# Mutating a nanobody against a Treponema BrnT family toxin

The target was a BrnT family toxin from Treponema, possibly a single domain of it. Its site spanned a loop around Pro40, strand residues including Glu44, Tyr46 and Glu77, and a helical stretch from Glu93 to Tyr105. All structures and binding effects here were model predictions, not experimental findings.

Target sequence: MPKGELIIDGRFEWWSEKNEANIINHGYSFKEIEAVFDDPYFYEMYDRKHSDESQTRYFGLGCIADKFLALQVSFTEKERIHLITARDATPKEREKYYERLRKIYHKM

Starting nanobody: QVQLVESGGGLVQPGGSLRLSCAASGFTVSRADMAWFRQAPGKEREGVSWLMTRGRTGTYVDSVKDRFTISRHNANNTVYLQMNMLKPEDTAIYYCAAWLPPYPDEPTSDDEYWGQGTQVTVSS

Structure prediction before any mutation:
């Protein structure tokens, strides 16, 4: 699969072909969803299926509040956050996001 | 082996400051939800401050807002609680807590870890 050019944008990076595919498949450019990582309640989960000893991949659930937009993102990170996919969170994923908040707040 | 070790507690006069440290091992502090709790004698443990995975700014219970600052220092894998303008009601054992990233498709095992605590005493 061609990856295209590596795009670097501050603390983020992605392959240009992945960004183009994400726009077609999910309706988001990686540039426009960067703000999801500024959600103070961003919920990171380990992607066991796509991780190995050399690289850990994560799913993240977060919101972009000014757009009322709940997203699931797939990424790796070493020096920069390497974006792989970004899409709307499913209802089950949204519930998981809020359940974590309730768990932490109940202990607070 | 996940371990959290608190330090920096002590005796301080009202209006004084302390900085608590929570040194973590067995995981990376930027990859976990991190929090400070406290328990005063005869009271239930209560949340003080927390910093979510990747969060840049902390969240605080109203009673400590603008006086306490939680921060994360990735180079030494440590979370801090800077406590300013300390009051006698801040007297408590302070605990560091962490919740590590879960696996989304697996029944949750215990991902919650606590330190043993550090005493803070604020007395005139």

Numbering was sequential along each chain, and residues belong to the binder unless marked as the target's. Each mutant was compared with the parent sequence, the best design up to that point.

## Thr59 to Val, Tyr103 to Leu, Asp111 to Arg

The predicted change in binding for these mutations was a decrease. No reliable complex emerged. Only CDR3 Tyr103 had made substantial contact, against target Tyr46 and Arg48, so losing its ring may have mattered.

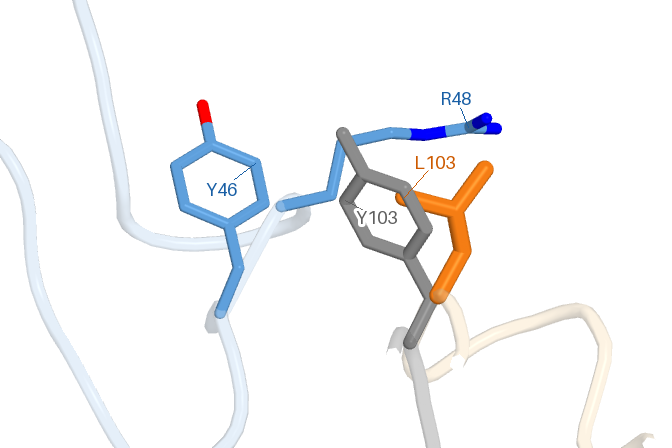
Tyr103 to Leu beside target Tyr46 and Arg48, with the old side chain gray, the new one orange and target residues blue. Throughout, dashed lines are the polar contacts of just the one model drawn; the text counts only contacts that most of the models share.

## Asp33 to Phe, Arg54 to Ser

With this pair in place, predicted binding fell sharply. The pose became uncertain, plausibly through lost salt bridges: CDR1 Asp33 had paired with target Arg100, and CDR2 Arg54 with target Glu44 and Glu77.

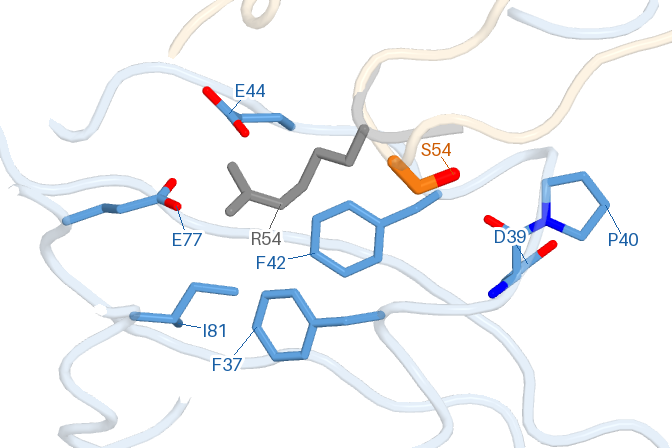
Arg54 to Ser, overlaid on the parent pose near target Phe42, Glu44 and Glu77.

## Pro101 to Arg, Tyr103 to Arg, Pro104 to Leu

Carrying these mutations, the binder was predicted to bind far worse than the parent sequence. It could not be placed reliably. Pro104 had rested on target Met45 and Phe59, and the new CDR3 arginines may have been repelled near target Arg48.

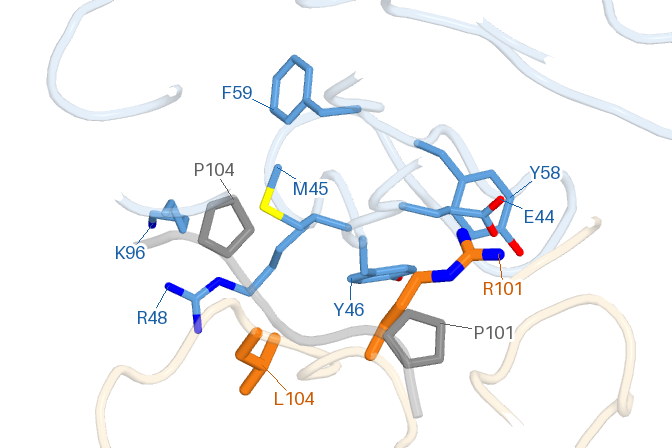
Pro104 to Leu and Pro101 to Arg, overlaid on the parent pose near target Met45, Tyr46 and Phe59.

## Pro102 to Ala

Given Pro102 to Ala, the binder was expected to bind about as before. Alanine lost contact with target Met45 but still lay against target Tyr43 and kept the backbone hydrogen bond to target Tyr46. The proline ring seemed dispensable.

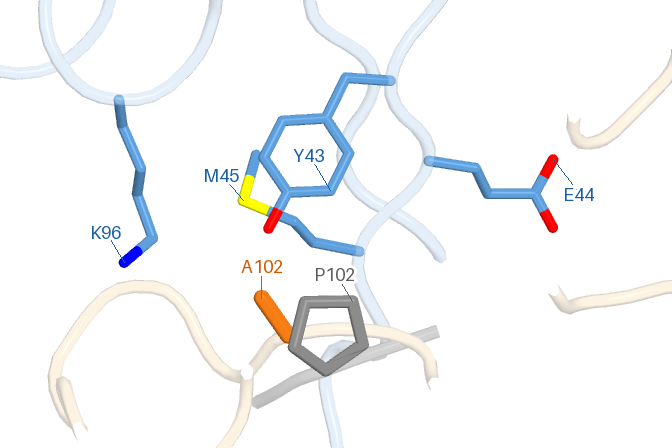
Pro102 to Ala beside target Tyr43 and Met45.

## Pro102 to Gly

The predicted effect of Pro102 to Gly on affinity was beneficial. Glycine kept only the backbone bond to target Tyr46, while the backbones of Trp99 and Leu100 gained hydrogen bonds to target Arg100. Added flexibility may have let CDR3 settle better. This mutant became the parent sequence.

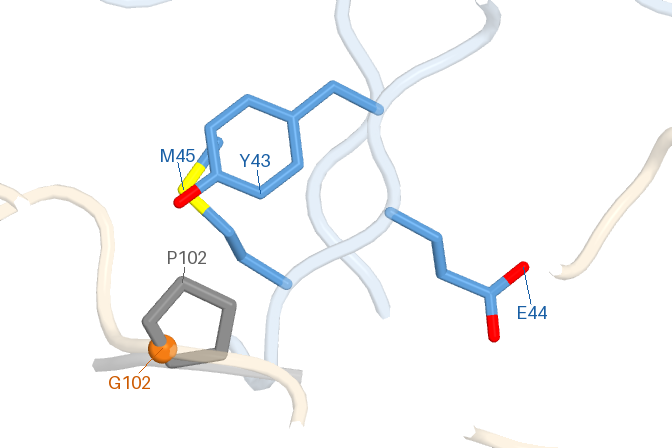
Pro102 to Gly beside target Tyr43, Glu44 and Met45.

## Asp33 to Val, Arg54 to His, Thr108 to Trp

Taken together, these mutations appeared to disfavor predicted binding. Val33 lost the salt bridge to target Arg100, and His54 traded those to target Glu44 and Glu77 for a hydrogen bond to the former. In CDR3, Trp108 lost threonine's hydrogen bonds to target Glu99 and Lys103. Any of these losses could have contributed.

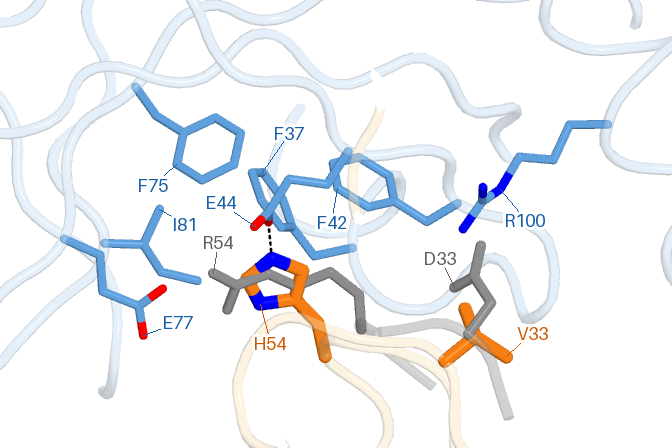
Arg54 to His and Asp33 to Val near target Glu44, Glu77 and Arg100.

## Gly102 to Arg

The computed change in binding for Gly102 to Arg was a large decrease. Arginine kept the backbone bond to target Tyr46 and added a hydrogen bond to target Tyr43, but sat close to target Arg100. Charge repulsion probably outweighed the gain.

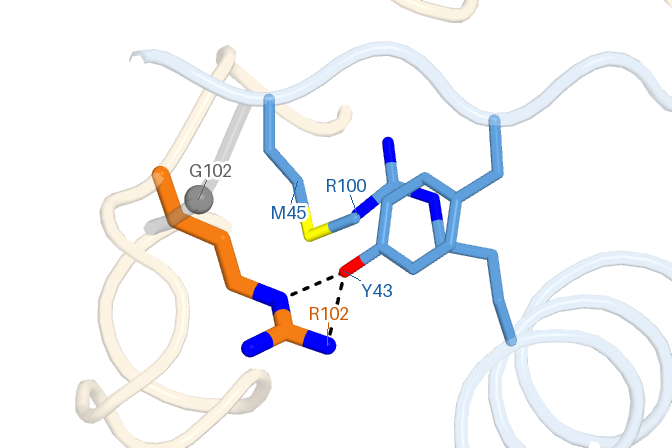
Gly102 to Arg near target Tyr43 and Arg100.

## Glu106 to Asp, Ser109 to Asp, Glu112 to Asp

With these CDR3 aspartates in place, modelled binding dropped steeply. No dependable pose remained. Glu106 had formed a salt bridge with target Arg48 and Glu112 a hydrogen bond with target His106, so the shorter side chains may have lacked reach.

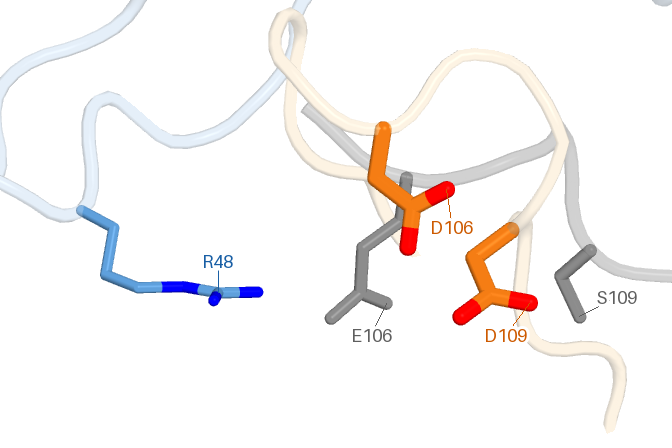
Glu106 to Asp and Ser109 to Asp, with target Arg48.

## Gly55 to Tyr, Arg56 to Tyr, Thr108 to Glu

Carrying these mutations, the binder was predicted to bind better than the parent sequence. In CDR2, Tyr55 replaced a glycine without lasting contacts, nestling against target Phe37, Phe42 and Ile81 and hydrogen-bonding to target Glu77. Tyr56 lay on target Pro40, removing a positive charge near target Arg11.

Glu108 exchanged threonine's hydrogen bonds for salt bridges to target Lys96 and Lys103 and a hydrogen bond to target Tyr43. Each change looked chemically plausible, and all three entered the parent sequence.

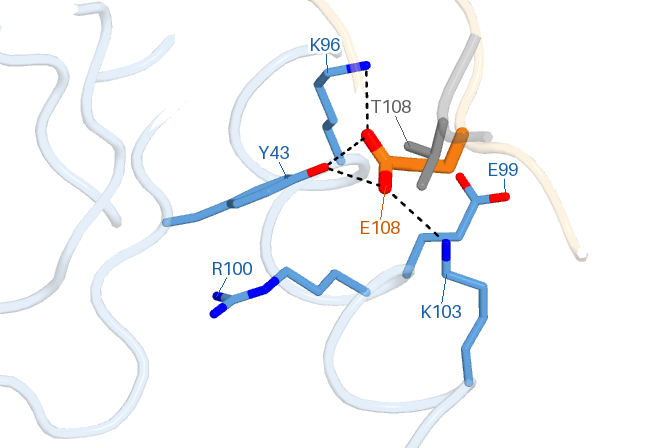
Thr108 to Glu among target Tyr43, Lys96, Glu99 and Lys103.

## Asp105 to Leu, Pro107 to Thr

Given this CDR3 pair, the binder was expected to bind much worse. The complex could not be modelled reliably. Leucine could not replace Asp105's salt bridge to target Arg48, and Pro107, which only grazed target Lys96, may have shaped the loop.

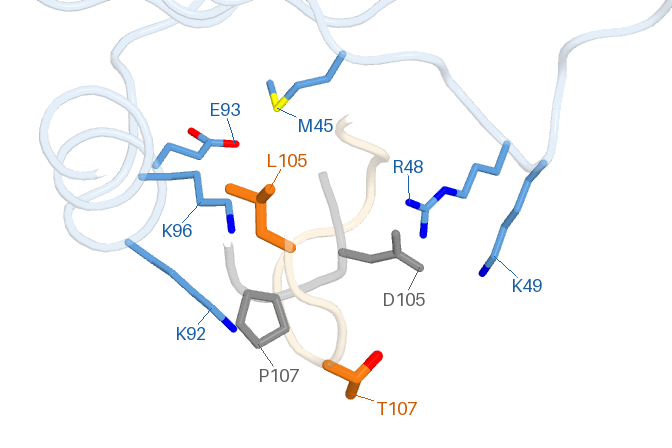
Asp105 to Leu and Pro107 to Thr near target Arg48, Lys49 and Lys96.

## Arg31 to His

The predicted effect of Arg31 to His on affinity was strongly detrimental. This CDR1 arginine had formed a salt bridge with target Glu44, whereas histidine merely brushed target Tyr58. The position apparently needed a long, positive side chain.

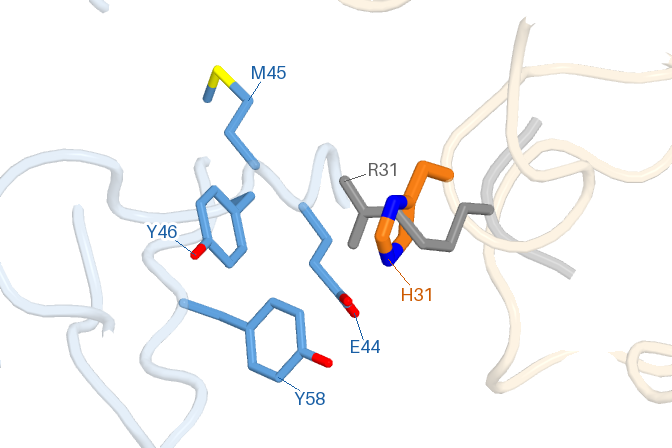
Arg31 to His near target Glu44 and Tyr58.

## Arg54 to His, Tyr55 to Phe

Together, these mutations appeared to disfavor predicted binding strongly. His54 again lost the salt bridges to target Glu44 and Glu77. Phe55, lacking the hydroxyl that had bonded to target Glu77, moved from the hydrophobic patch to target Asp38 and Pro40. Their separate costs were unresolved.

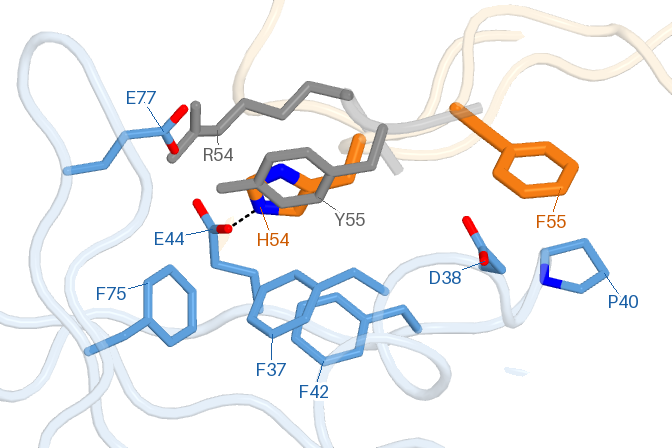
Arg54 to His and Tyr55 to Phe near target Pro40, Phe42, Glu44 and Glu77.

## Thr53 to Phe, Tyr55 to Arg, Tyr103 to Leu

The predicted change in binding for this set was a large decrease. The pose shifted, with bulky Phe53 meeting target Glu44 instead of target Pro40 and Phe42. Arg55 gave up the aromatic packing for a hydrogen bond to target Asp38's backbone. Leu103 still touched target Arg48, making CDR2 the likelier source of the loss.

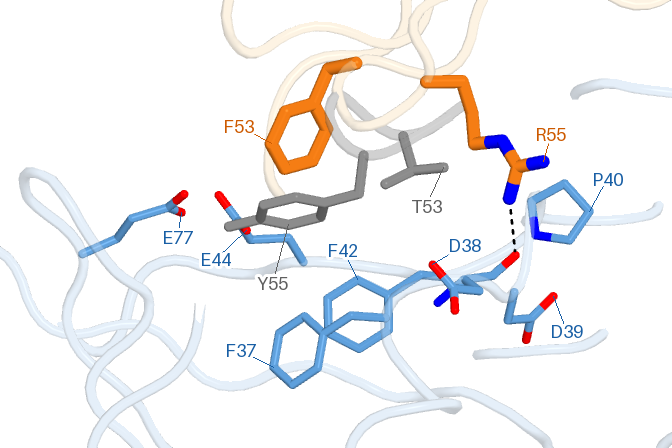
Tyr55 to Arg and Thr53 to Phe near target Asp38, Phe42 and Glu44.

## Tyr55 to Gly

With Tyr55 to Gly in place, predicted binding fell sharply. Removing the side chain that had covered target Phe37, Phe42 and Ile81 left no trustworthy pose. This single mutation indicated that the parent sequence depended on Tyr55.

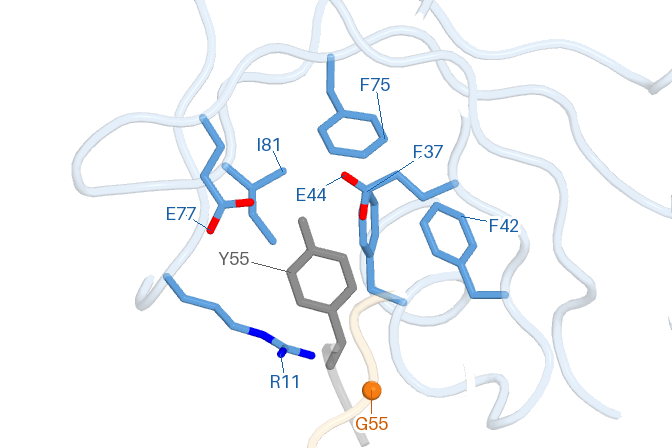
Tyr55 to Gly, overlaid on the parent pose near target Phe37, Phe42, Glu77 and Ile81.

## Pro104 to Tyr

Carrying Pro104 to Tyr, the binder was predicted to bind much like the parent sequence. Tyrosine kept the packing against target Met45 and Phe59 and added hydrogen bonds to target Glu93 and the backbone of target Tyr46. Neighboring residues lost bonds to target Tyr43 and Lys96, perhaps cancelling the gain.

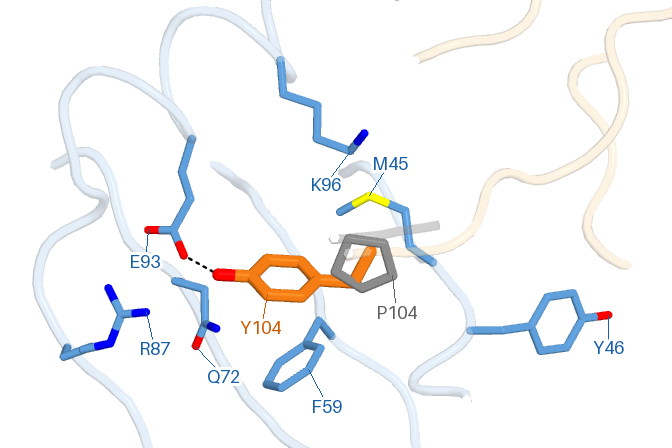
Pro104 to Tyr among target Met45, Tyr46, Phe59 and Glu93.

## Met52 to Leu, Pro104 to Ile

Given these mutations, the binder was expected to bind about as well as before. In CDR2, Leu52 kept methionine's contacts with target Tyr41 and Ile104, while the binder's Ile104 still covered target Met45 and Phe59. Both spots seemed to tolerate another hydrophobic side chain.

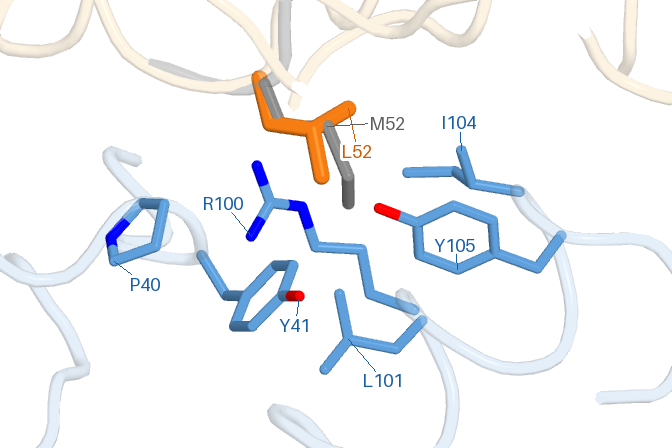
Met52 to Leu beside target Tyr41, Ile104 and Tyr105.

## Thr53 to Ser, Pro104 to Tyr

The predicted effect of this pair on affinity was beneficial. Ser53 stayed against target Phe42 and gained a backbone hydrogen bond to target Pro40, while Tyr104 repeated its earlier contacts. Since Tyr104 alone had been neutral, the smaller serine probably made the difference, though it was never tried without Tyr104. Both were carried forward.

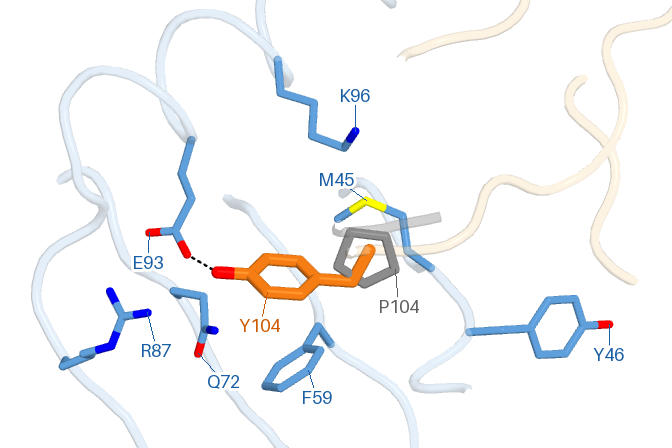
Pro104 to Tyr with target Met45, Tyr46, Phe59 and Glu93.

## Tyr55 to Gly, Tyr56 to Arg, Glu108 to Thr

Taken together, these reversions appeared to disfavor predicted binding heavily. Gly55 left the hydrophobic patch, Arg56 returned a positive charge beside target Arg11, and Thr108 lost the salt bridges to target Lys96 and Lys103. This supported the value of the three parent residues as a group.

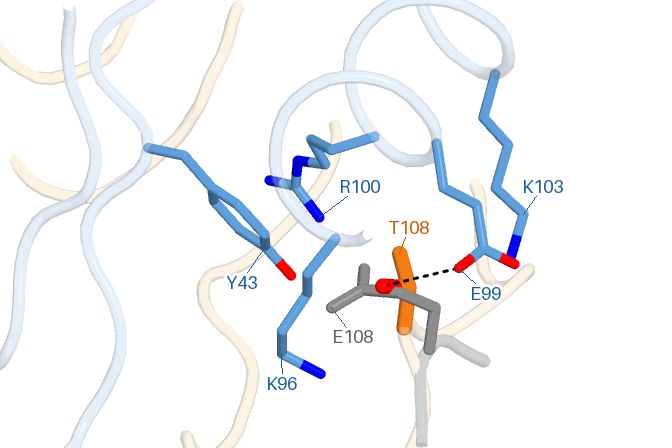
Glu108 to Thr near target Tyr43, Lys96 and Lys103.

## The resulting design and the target's preferences

The best design carried Thr53 to Ser, Gly55 to Tyr, Arg56 to Tyr, Pro102 to Gly, Pro104 to Tyr and Thr108 to Glu. It was predicted to bind far better than the starting nanobody, with a confidently modelled interface.

Final sequence: QVQLVESGGGLVQPGGSLRLSCAASGFTVSRADMAWFRQAPGKEREGVSWLMSRYYTGTYVDSVKDRFTISRHNANNTVYLQMNMLKPEDTAIYYCAAWLPGYYDEPESDDEYWGQGTQVTVSS

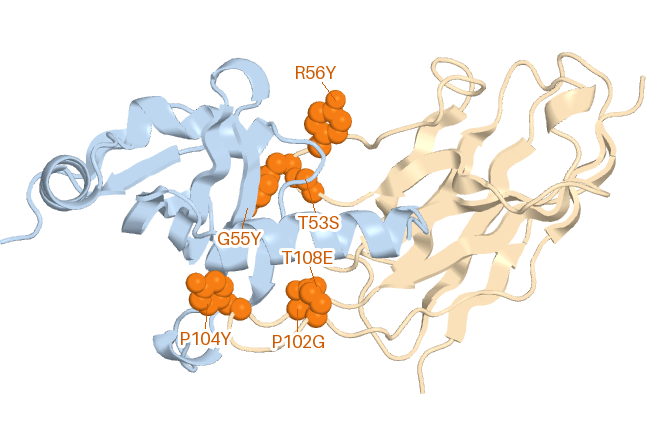
The final complex, with the target pale blue, the binder pale orange and side chains that differ from the start as orange spheres.

The predictions favored tyrosine at binder position 55, covering target Phe37, Phe42 and Ile81 and bonding to target Glu77. They also favored complementary charges: Arg31 and Arg54 facing the target's Glu44 and Glu77 patch, Asp33 facing target Arg100, and acidic residues at 105, 106 and 108 facing target Arg48, Lys96 and Lys103. Among these charges, only Arg31 was tested alone.

Small residues fared best at 53 and 102, where the binder's backbone met the target's. Tyrosines at 56 and 103 rested on target Pro40 and Tyr46, respectively, while 52 and 104 tolerated some variety in hydrophobic packing. The predictions argued against stripping Tyr55, shortening or neutralizing the salt-bridging side chains, and placing positive charge beside target Arg100.